The target is a YdhG-like domain-containing protein from Bacteroidota. Its binding site runs across several strands and the neighboring loops and helical residues, mixing aromatic side chains with plenty of positive charge.

Target sequence: MELQEIQQKLHLLLKSFVPPLRVRKESHEMFEVCGTKPVMQGKQKVDGFYFASVVPKPKDIRFYFFPIYTHPKQFETLSQAMQKCLKGKSCFHFKKMDDALINELSNMVSLGVQLYRKDNLI

The binder is a 118-residue nanobody that starts as: EVKLVESGGGLVQPGGSLRLSCAASGFNISHFEVGWYRQTPGKQRDLVADILDDGDTDYGDSVKGRFTISRDNTKNTVYLQMNSLKPEDTAVYYCAADSLDGRPREYWGQGTQVTVSS

Structure prediction before any mutation:
């Protein structure tokens, strides 16, 4: 699967949850979604709590997924393939992608949305 | 206060060189991926070069072989050495930091103008 196709699939995945997510940025540099309720994020007042970003790079597609950072216990059982893509606490580097990874990401994003709704962020 | 400050821009003749600096304050740049971007009026911002937290680098096709990105974590600074400058390199140059534990482009600099003209 080529990098441009990976990027497009990630965009479509996130867009399938708008609503209840909201698109905050959409450019060739970055696609970003957030919640819909004004809230404090750290010490900063924001118009929606950060959820996810898709960032194309020359050698991979970066998928930033903030629910894994805010709710780490809910994401402890990632596949080995998904864990190998994870850098730091919340950024996935995708150089290739198959249907199994896409399906796992769909479940992760769905769970992230459920958690944000439970937290009253959407 | 957390910020990025670019410096080193200016006017230079074709074939000349400039060295841009991106100094971070209020956070440790060694835990970030840092990139240089450039923008001309009416166009989208383009990746020029980035440097990963492990030191790996990438470059846009139009600057590969002419520009070198580097980092000095002891000075909390990232550099862009620009050699063999061409008029089409004229742009505002921005640095940005992508947090591994937060969001991409979490911090941006104010930009520095580079003008390549005879």
């Amino acid at each position: 699967m080529e990098l441009q196709e990976i990027q497009q699939k990630l965009h479509l995945l996130l867009k399938s949850f708008v609503p209840p997510l909201r698109v905050r940025k959409e450019s060739h540099e970055m696609f970003e979604v957030c919640g819909t309720k004004p809230v404090m994020q750290g010490k900063q007042k924001v118009d929606g709590f950060y959820f996810a970003s898709v960032v194309p790079k020359p050698k991979d597609i970066r998928f930033y997924f903030f629910p894994i950072y805010t709710h780490p216990k809910q994401f402890e059982t990632l596949s080995q393939a998904m864990q190998k893509c994870l850098k730091g606490k919340s950024c996935f580097h995708f150089k290739k992608m198959d249907d199994a990874l896409i399906n796992e990401l769909s479940n992760m994003v769905s769970l992230g949305v459920q958690l944000y709704r439970k937290d009253n962020l959407i | 206060e957390v910020k990025l400050v670019e410096s080193g821009g200016g006017l230079v003749q074709p074939g000349g060189s400039l060295r841009l600096s991106c100094a971070a304050s209020g956070f440790n740049i060694s835990h970030f991926e840092v990139g240089w971007y450039r923008q001309t009026p009416g166009k989208q911002r383009d990746l020029v070069a980035d440097i990963l937290d492990d030191g790996d680098t990438d470059y846009g096709d139009s600057v590969k072989g002419r520009f070198t990105i580097s980092r000095d974590n002891t000075k909390n600074t990232v550099y862009l050495q620009m050699n063999s400058l061409k008029p089409e390199d004229t742009a505002v140059y921005y640095c940005a930091a992508d947090s591994l534990d937060g969001r991409p482009r979490e911090y941006w600099g104010q930009g520095t103008q580079v003008t390549v003209s005879s």

Numbering runs sequentially along each chain, not by an antibody scheme. On the target, M30, Y50, S53 and Y64 form a largely nonpolar patch, K57, K59, R62 and K95 supply positive charge, and a loop from K87 to S90 leads into C91. All structures and binding effects here are computed estimates, and none has been tested in the lab. Each mutant builds on the current lead, initially the starting design, and its swaps carry forward only if it takes over.

Does binding get worse or better with T to Q at position 57, a CDR2 residue that only grazes target K59? Most likely neither, by the prediction. The glutamine hydrogen-bonds to K59 through its backbone, which seems to add little.

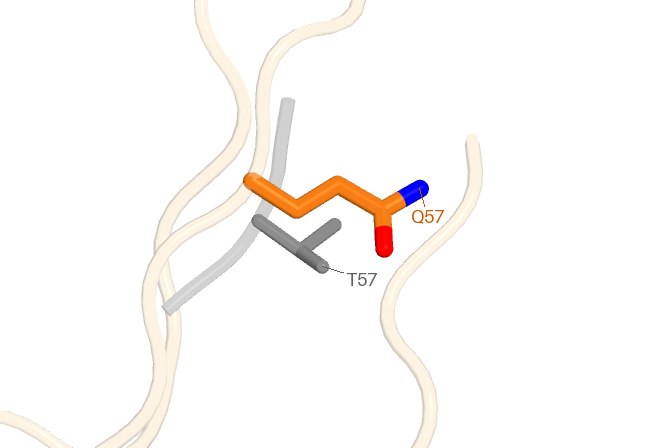
T to Q at position 57, with the old side chain gray and the new one orange; target residues, blue in other close-ups, are too distant to draw. Only one of the repeated predictions is pictured each time, with dashes for its possible hydrogen bonds; the text goes by what most predictions agree on, which may be fewer bonds.

How does predicted affinity change with P to D at position 104, where the CDR3 proline rests against target M30, S53, V55 and Y64? It falls. The mutant cannot be placed reliably on the target, but a charge is plausibly a poor match for this largely nonpolar patch.

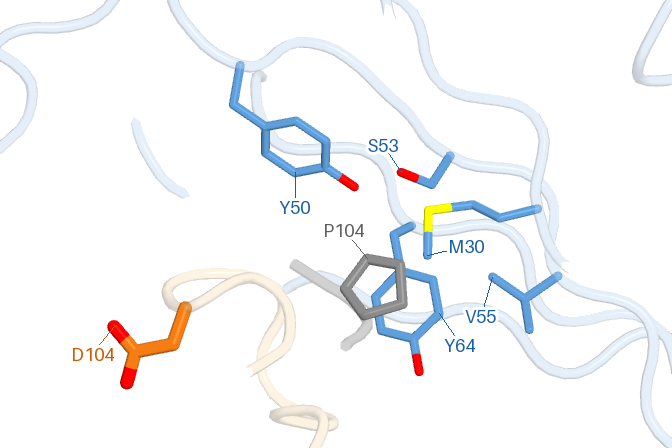
P to D at position 104, overlaid on the earlier pose, with target M30, Y50, S53, V55 and Y64.

Binder D58 lies against target P58 and K59, forming a salt bridge with the lysine, while binder R105 touches target M30, bonds to the E29 backbone and sits near K57. Would D to Q at position 58 plus R to H at position 105 strengthen binding? No, it is predicted to stay about the same. Q58 keeps the packing and hydrogen-bonds to target D60 and the K59 backbone, and H105 leans on target E29. Losing a salt bridge may offset these contacts and the relief of repulsion near K57.

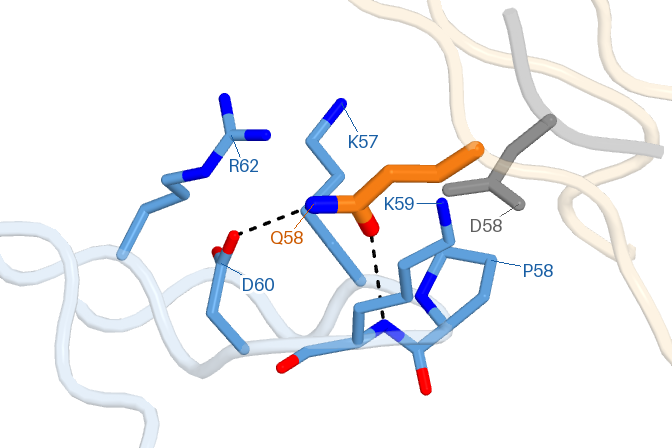
D to Q at position 58, with target K57, P58, K59, D60 and R62.

How is modeled binding affected by P to L at position 104, on the patch around target M30 and Y64? Negatively. No dependable pose emerges. Leucine is nonpolar, so greasiness alone seems insufficient, and proline's compact ring or its restraint on the backbone may be what matters.

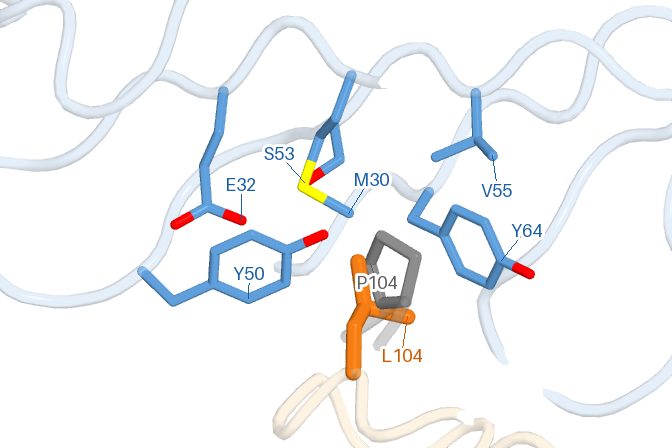
P to L at position 104, with target M30, E32, Y50, S53, V55 and Y64.

After L to G at position 100, whose backbone hydrogen-bonds to target S90, does the binder hold on more or less tightly? Apparently neither, as computed binding looks unchanged. The glycine backbone bonds to target K89 instead, and binder P104 picks up target Y50. In this pose, the leucine side chain seems to contribute little.

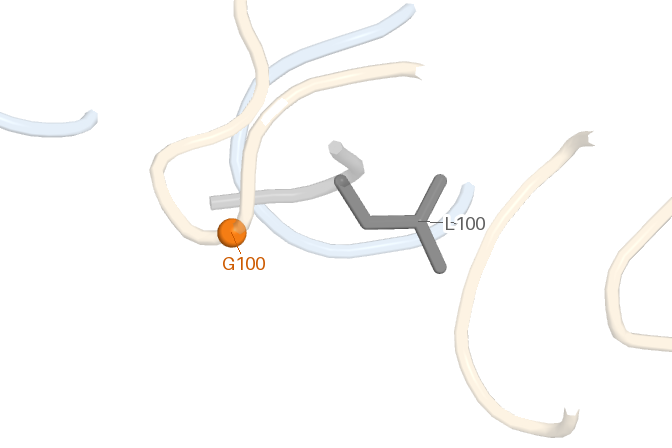
L to G at position 100, with the old binder overlaid on the new pose.

In what direction, if any, does binding move with D to N at position 53, a CDR2 residue with no lasting target contact? Upward, the prediction says, and this mutant becomes the current lead. N53 makes no lasting contact either, but new hydrogen bonds link binder E33 to target H93, and the binder's L100 and G102 backbones to target K89 and S90. Any benefit is probably indirect, perhaps through how the loops settle.

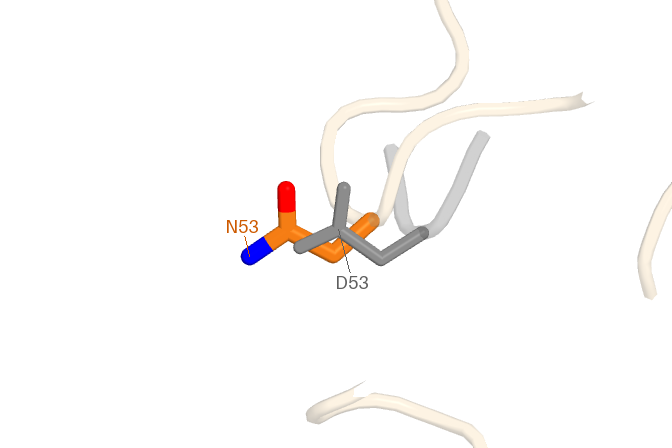
D to N at position 53, with no target residue near enough to draw.

Is binding worse or better after N to S at position 28, a CDR1 residue off the interface? Better, by the prediction, so S28 joins N53 in the current lead. The serine also stays clear of the target, and the contacts do not explain the gain.

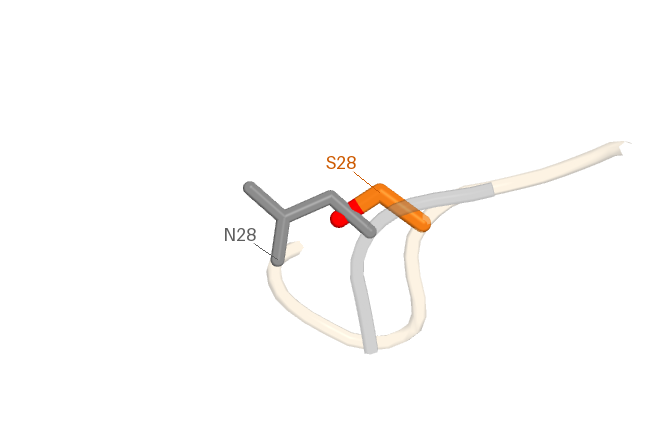
N to S at position 28, with no target residue in range.

What happens to predicted affinity with E to V at position 33, where the CDR1 glutamate has a salt bridge to target R62 and a hydrogen bond to H93? It rises sharply, and V33 enters the current lead. The valine merely brushes R62, but the pose shifts. Binder D98 now pairs with target R62, binder D58 pairs with target K95, and the binder's Y59 backbone bonds to target K59. Framework contacts from Y37 to target K57 and from Q44 to target H28 disappear. A small neutral residue may let the nanobody seat itself better, so an existing salt bridge is not always worth keeping.

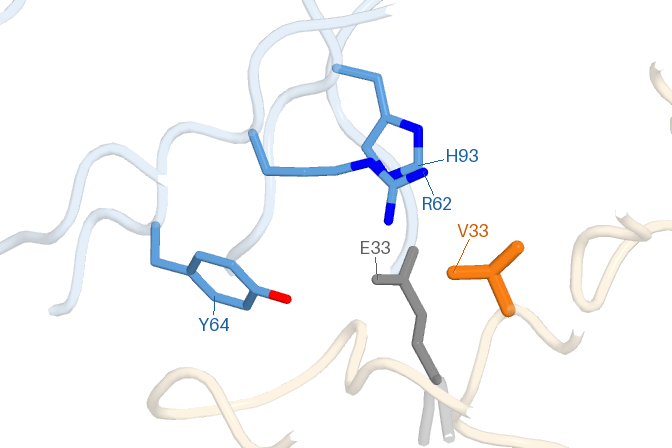
E to V at position 33, with target R62, Y64 and H93.

Binder L100 now nestles against target K87 and C91 and pairs backbone to backbone with K89, S90 and C91. Would L to N at position 100 make binding stronger? No, it is expected to weaken instead. Asparagine keeps the packing and adds a hydrogen bond to target H93, but the backbone bond to C91 goes, as does the bridge from binder D98 to target R62. The shifted pose seems to make this side chain matter more.

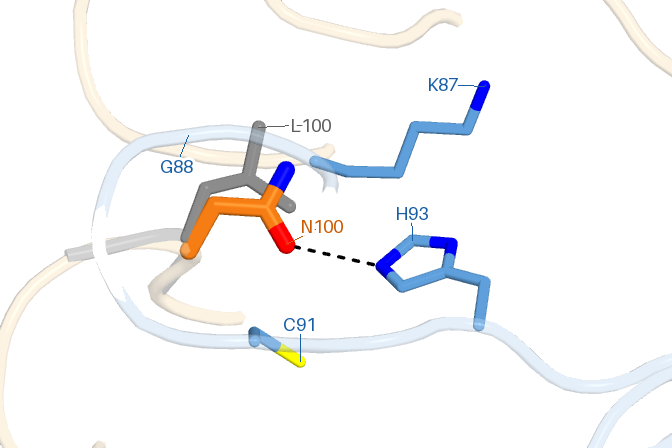
L to N at position 100, with target K87, G88, C91 and H93.

How is predicted binding affected by L to I at position 52, which touches target K87, together with R to E at position 103, which lies against target Y50? Positively, and both swaps join the current lead. Each keeps its packing partner, and E103 hydrogen-bonds to target Q41. Binder D50 gains a salt bridge to target R62, and binder D54 and D56 both reach K87, although the links from binder Y59 to target K59 and binder E106 to target K57 are lost. Extra negative charge plausibly suits this positive site, but neither swap can be credited alone.

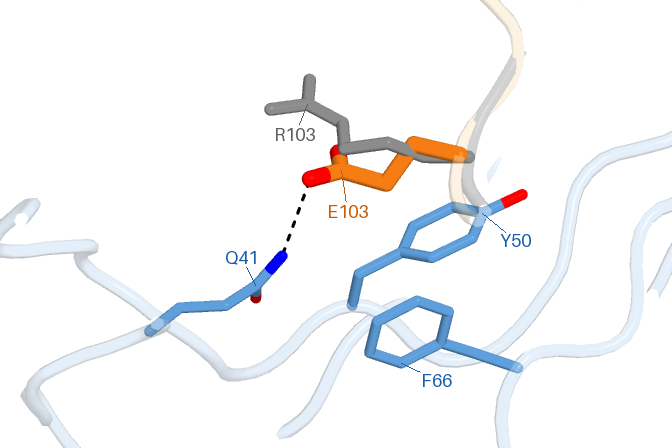
R to E at position 103, with target Q41, Y50 and F66.

After D to G at position 50, which removes that new partner for target R62, is binding tighter or looser? Apparently neither, in the model. Glycine makes no stable contact, while binder E106 regains its bridge to target K57. That may compensate, and R62 still has binder D98.

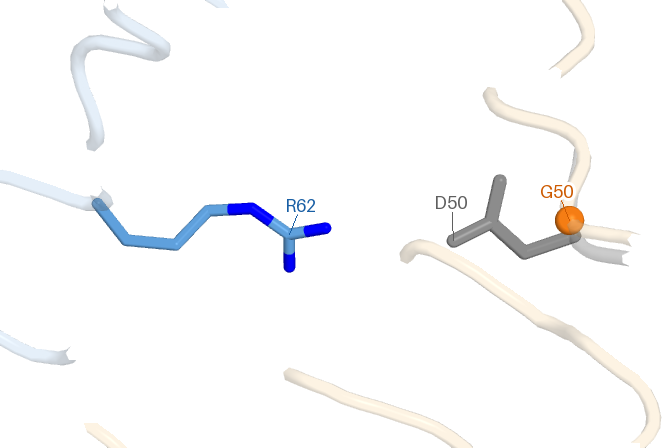
D to G at position 50, with target R62.

Which way does binding move with P to M at position 104, where proline now sits against target M30, Y50, S53 and Y64? Downward, as modeled. Methionine keeps M30 and Y64 and reaches target V55, but gives up Y50 and S53. Alongside the aspartate and leucine results, this suggests that proline's shape and rigidity are hard to replace.

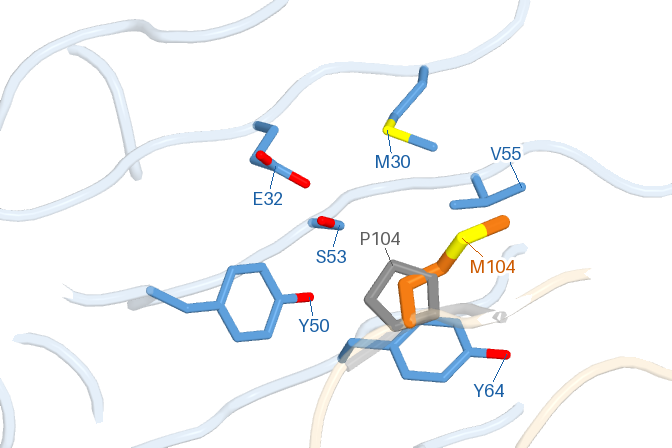
P to M at position 104, with target M30, E32, Y50, S53, V55 and Y64.

Does binding get worse or better with V to M at position 34, a CDR1 residue that has no regular contact with the target? Most likely neither, the prediction says. Methionine does not engage the target either, which fits the unchanged result.

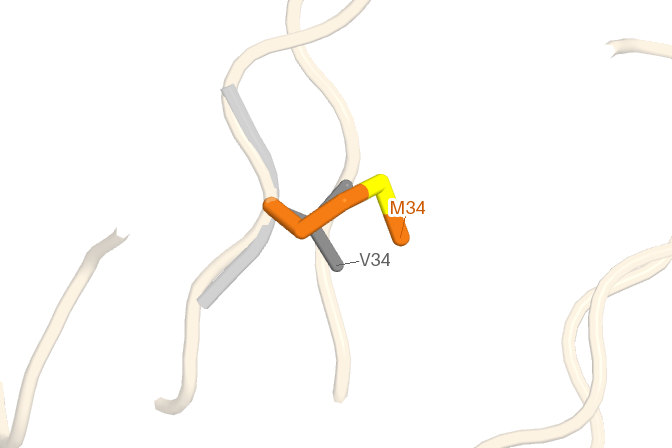
V to M at position 34, with no target residue close enough to show.

How does predicted affinity respond to S to D at position 99, whose backbone hydrogen-bonds to target Y64? It holds steady. That bond survives, the binder's L100 backbone trades target C91 for S90, and binder E106 pairs with target K57. The added acid finds no salt bridge of its own, suggesting that negative charge needs the right placement to help.

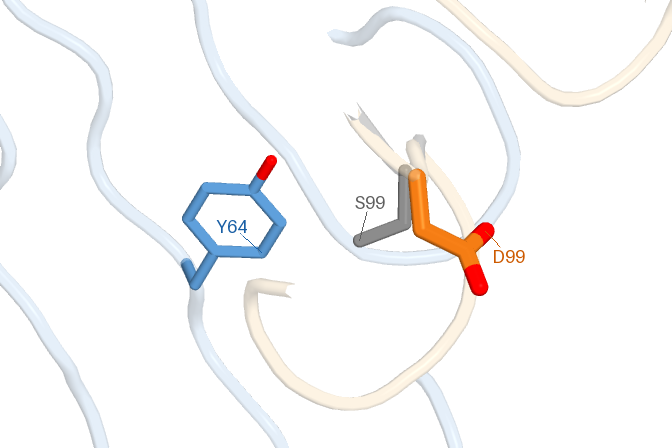
S to D at position 99, with target Y64.

If the binder instead carried S to Y at position 99, at the same backbone contact with target Y64, would binding get stronger? No, it is expected to stay about the same. The bond persists, and binder L100 again trades target C91 for S90. A contact made through the backbone probably explains why such different side chains are tolerated.

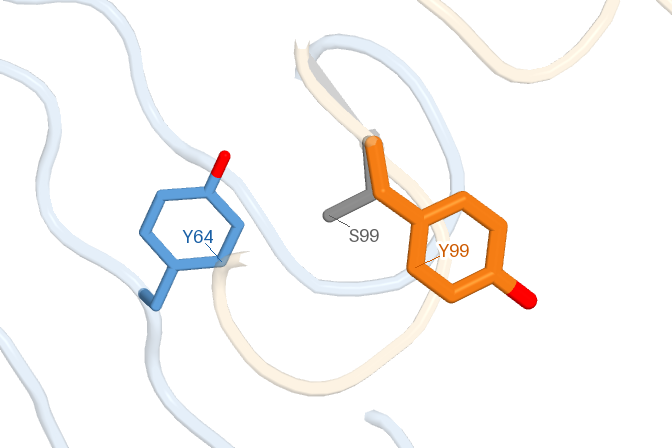
S to Y at position 99, with target Y64.

Binder D58 touches target K59, sits near the like charge of D60 and forms a salt bridge with K95. How is computed binding affected by D to K at position 58? Negatively. Lysine still touches K59 and pairs with target D60, but it loses K95 and brings positive charge close to target R62. Fixing one repulsion apparently costs more than it returns in such positive surroundings.

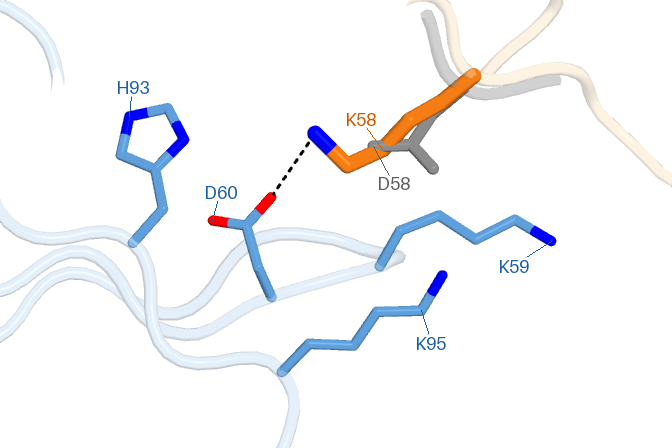
D to K at position 58, with target K59, D60, H93 and K95.

Binder L100 grips the target stretch from K87 to C91, while binder D101 rests on K89 and bonds to its backbone. After L to I at position 100 and D to P at position 101, does the binder hold more or less tightly? Far less tightly, by the prediction. There is no trustworthy pose to read contacts from. Isoleucine branches close to the backbone, and proline restricts it and lacks an amide hydrogen, so either or both could disturb the pairing with the target loop.

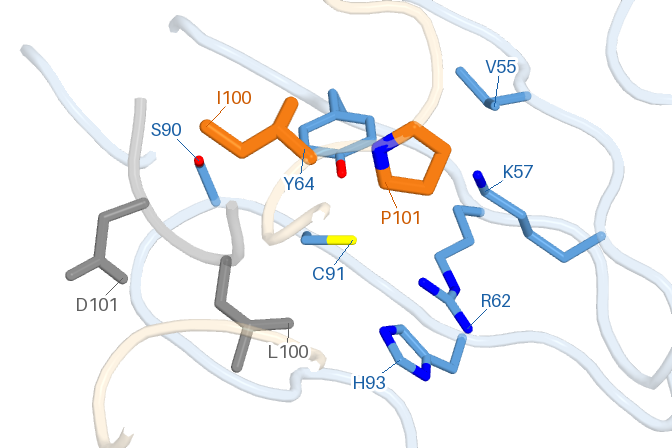
L to I at position 100 and D to P at position 101, overlaid on the earlier pose, with target residues including R62, Y64, S90 and C91.

Where does binding go with V to Y at position 33, which lightly contacts target R62 and H93, plus L to Q at position 100, the residue anchored along target K87 to C91? Steeply downward, in the model. Y33 presses against target K87, C91 and H93 and bonds to the K87 backbone, while Q100 loses the backbone pairing and only skims the loop. The tyrosine may be taking space that position 100 needs, though the two effects cannot be separated.

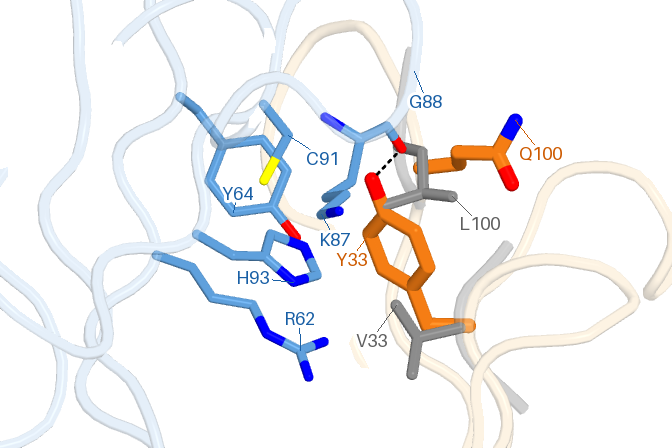
V to Y at position 33 and L to Q at position 100, with target R62, Y64, K87, G88, C91 and H93.

Is binding worse or better with just L to Y at position 100, replacing the leucine that holds target K87 and C91 and pairs with the loop's backbone? Much worse, the prediction says. Tyrosine lies against target K87, G88 and C91, but the backbone bonds to K89, S90 and C91 vanish, and binder E103 ends up near the like charge of target E32. The bulky ring probably keeps the backbones from meeting.

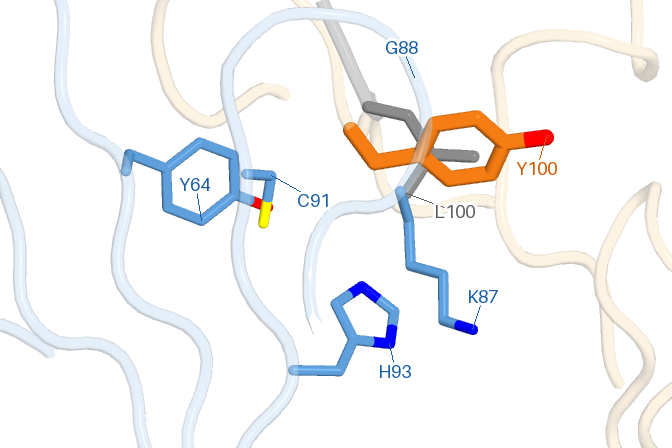
L to Y at position 100, with target Y64, K87, G88, C91 and H93.

The best design overall carries N to S at position 28, E to V at position 33, L to I at position 52, D to N at position 53 and R to E at position 103. It is predicted to bind far better than the start, and its interface is modeled with confidence.

Final sequence: EVKLVESGGGLVQPGGSLRLSCAASGFSISHFVVGWYRQTPGKQRDLVADIINDGDTDYGDSVKGRFTISRDNTKNTVYLQMNSLKPEDTAVYYCAADSLDGEPREYWGQGTQVTVSS

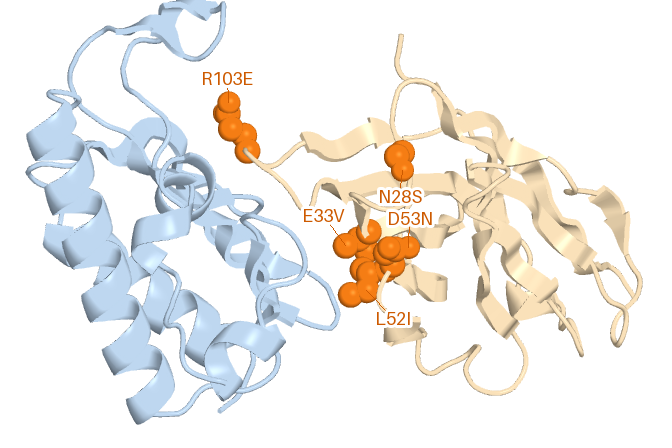
The final complex, with the target pale blue, the binder pale orange and the side chains that differ from the start as orange spheres.

Against this target, the predictions favor a CDR3 with two anchors. Proline at position 104 fits the patch of target M30, Y50, S53 and Y64. Leucine at position 100 rests on target K87 and C91 while its backbone pairs with K89, S90 and C91, supported by binder D101 and G102.

Around those anchors, they favor acids facing the target's positive charges: binder D98 at target K57 and R62, binder D54 and D56 at target K87, and binder D58 at target K95. Position 33 does much better with a small, neutral valine than with glutamate, and I52 and E103 help as a pair. S28 and N53 help without steady contact, while positions 34, 50 and 99 tolerate the swaps tried.

The changes to avoid, by these predictions, are replacing the binder's P104, putting a positive charge at position 58, and any swap at or around position 100 that breaks its backbone pairing with the target loop.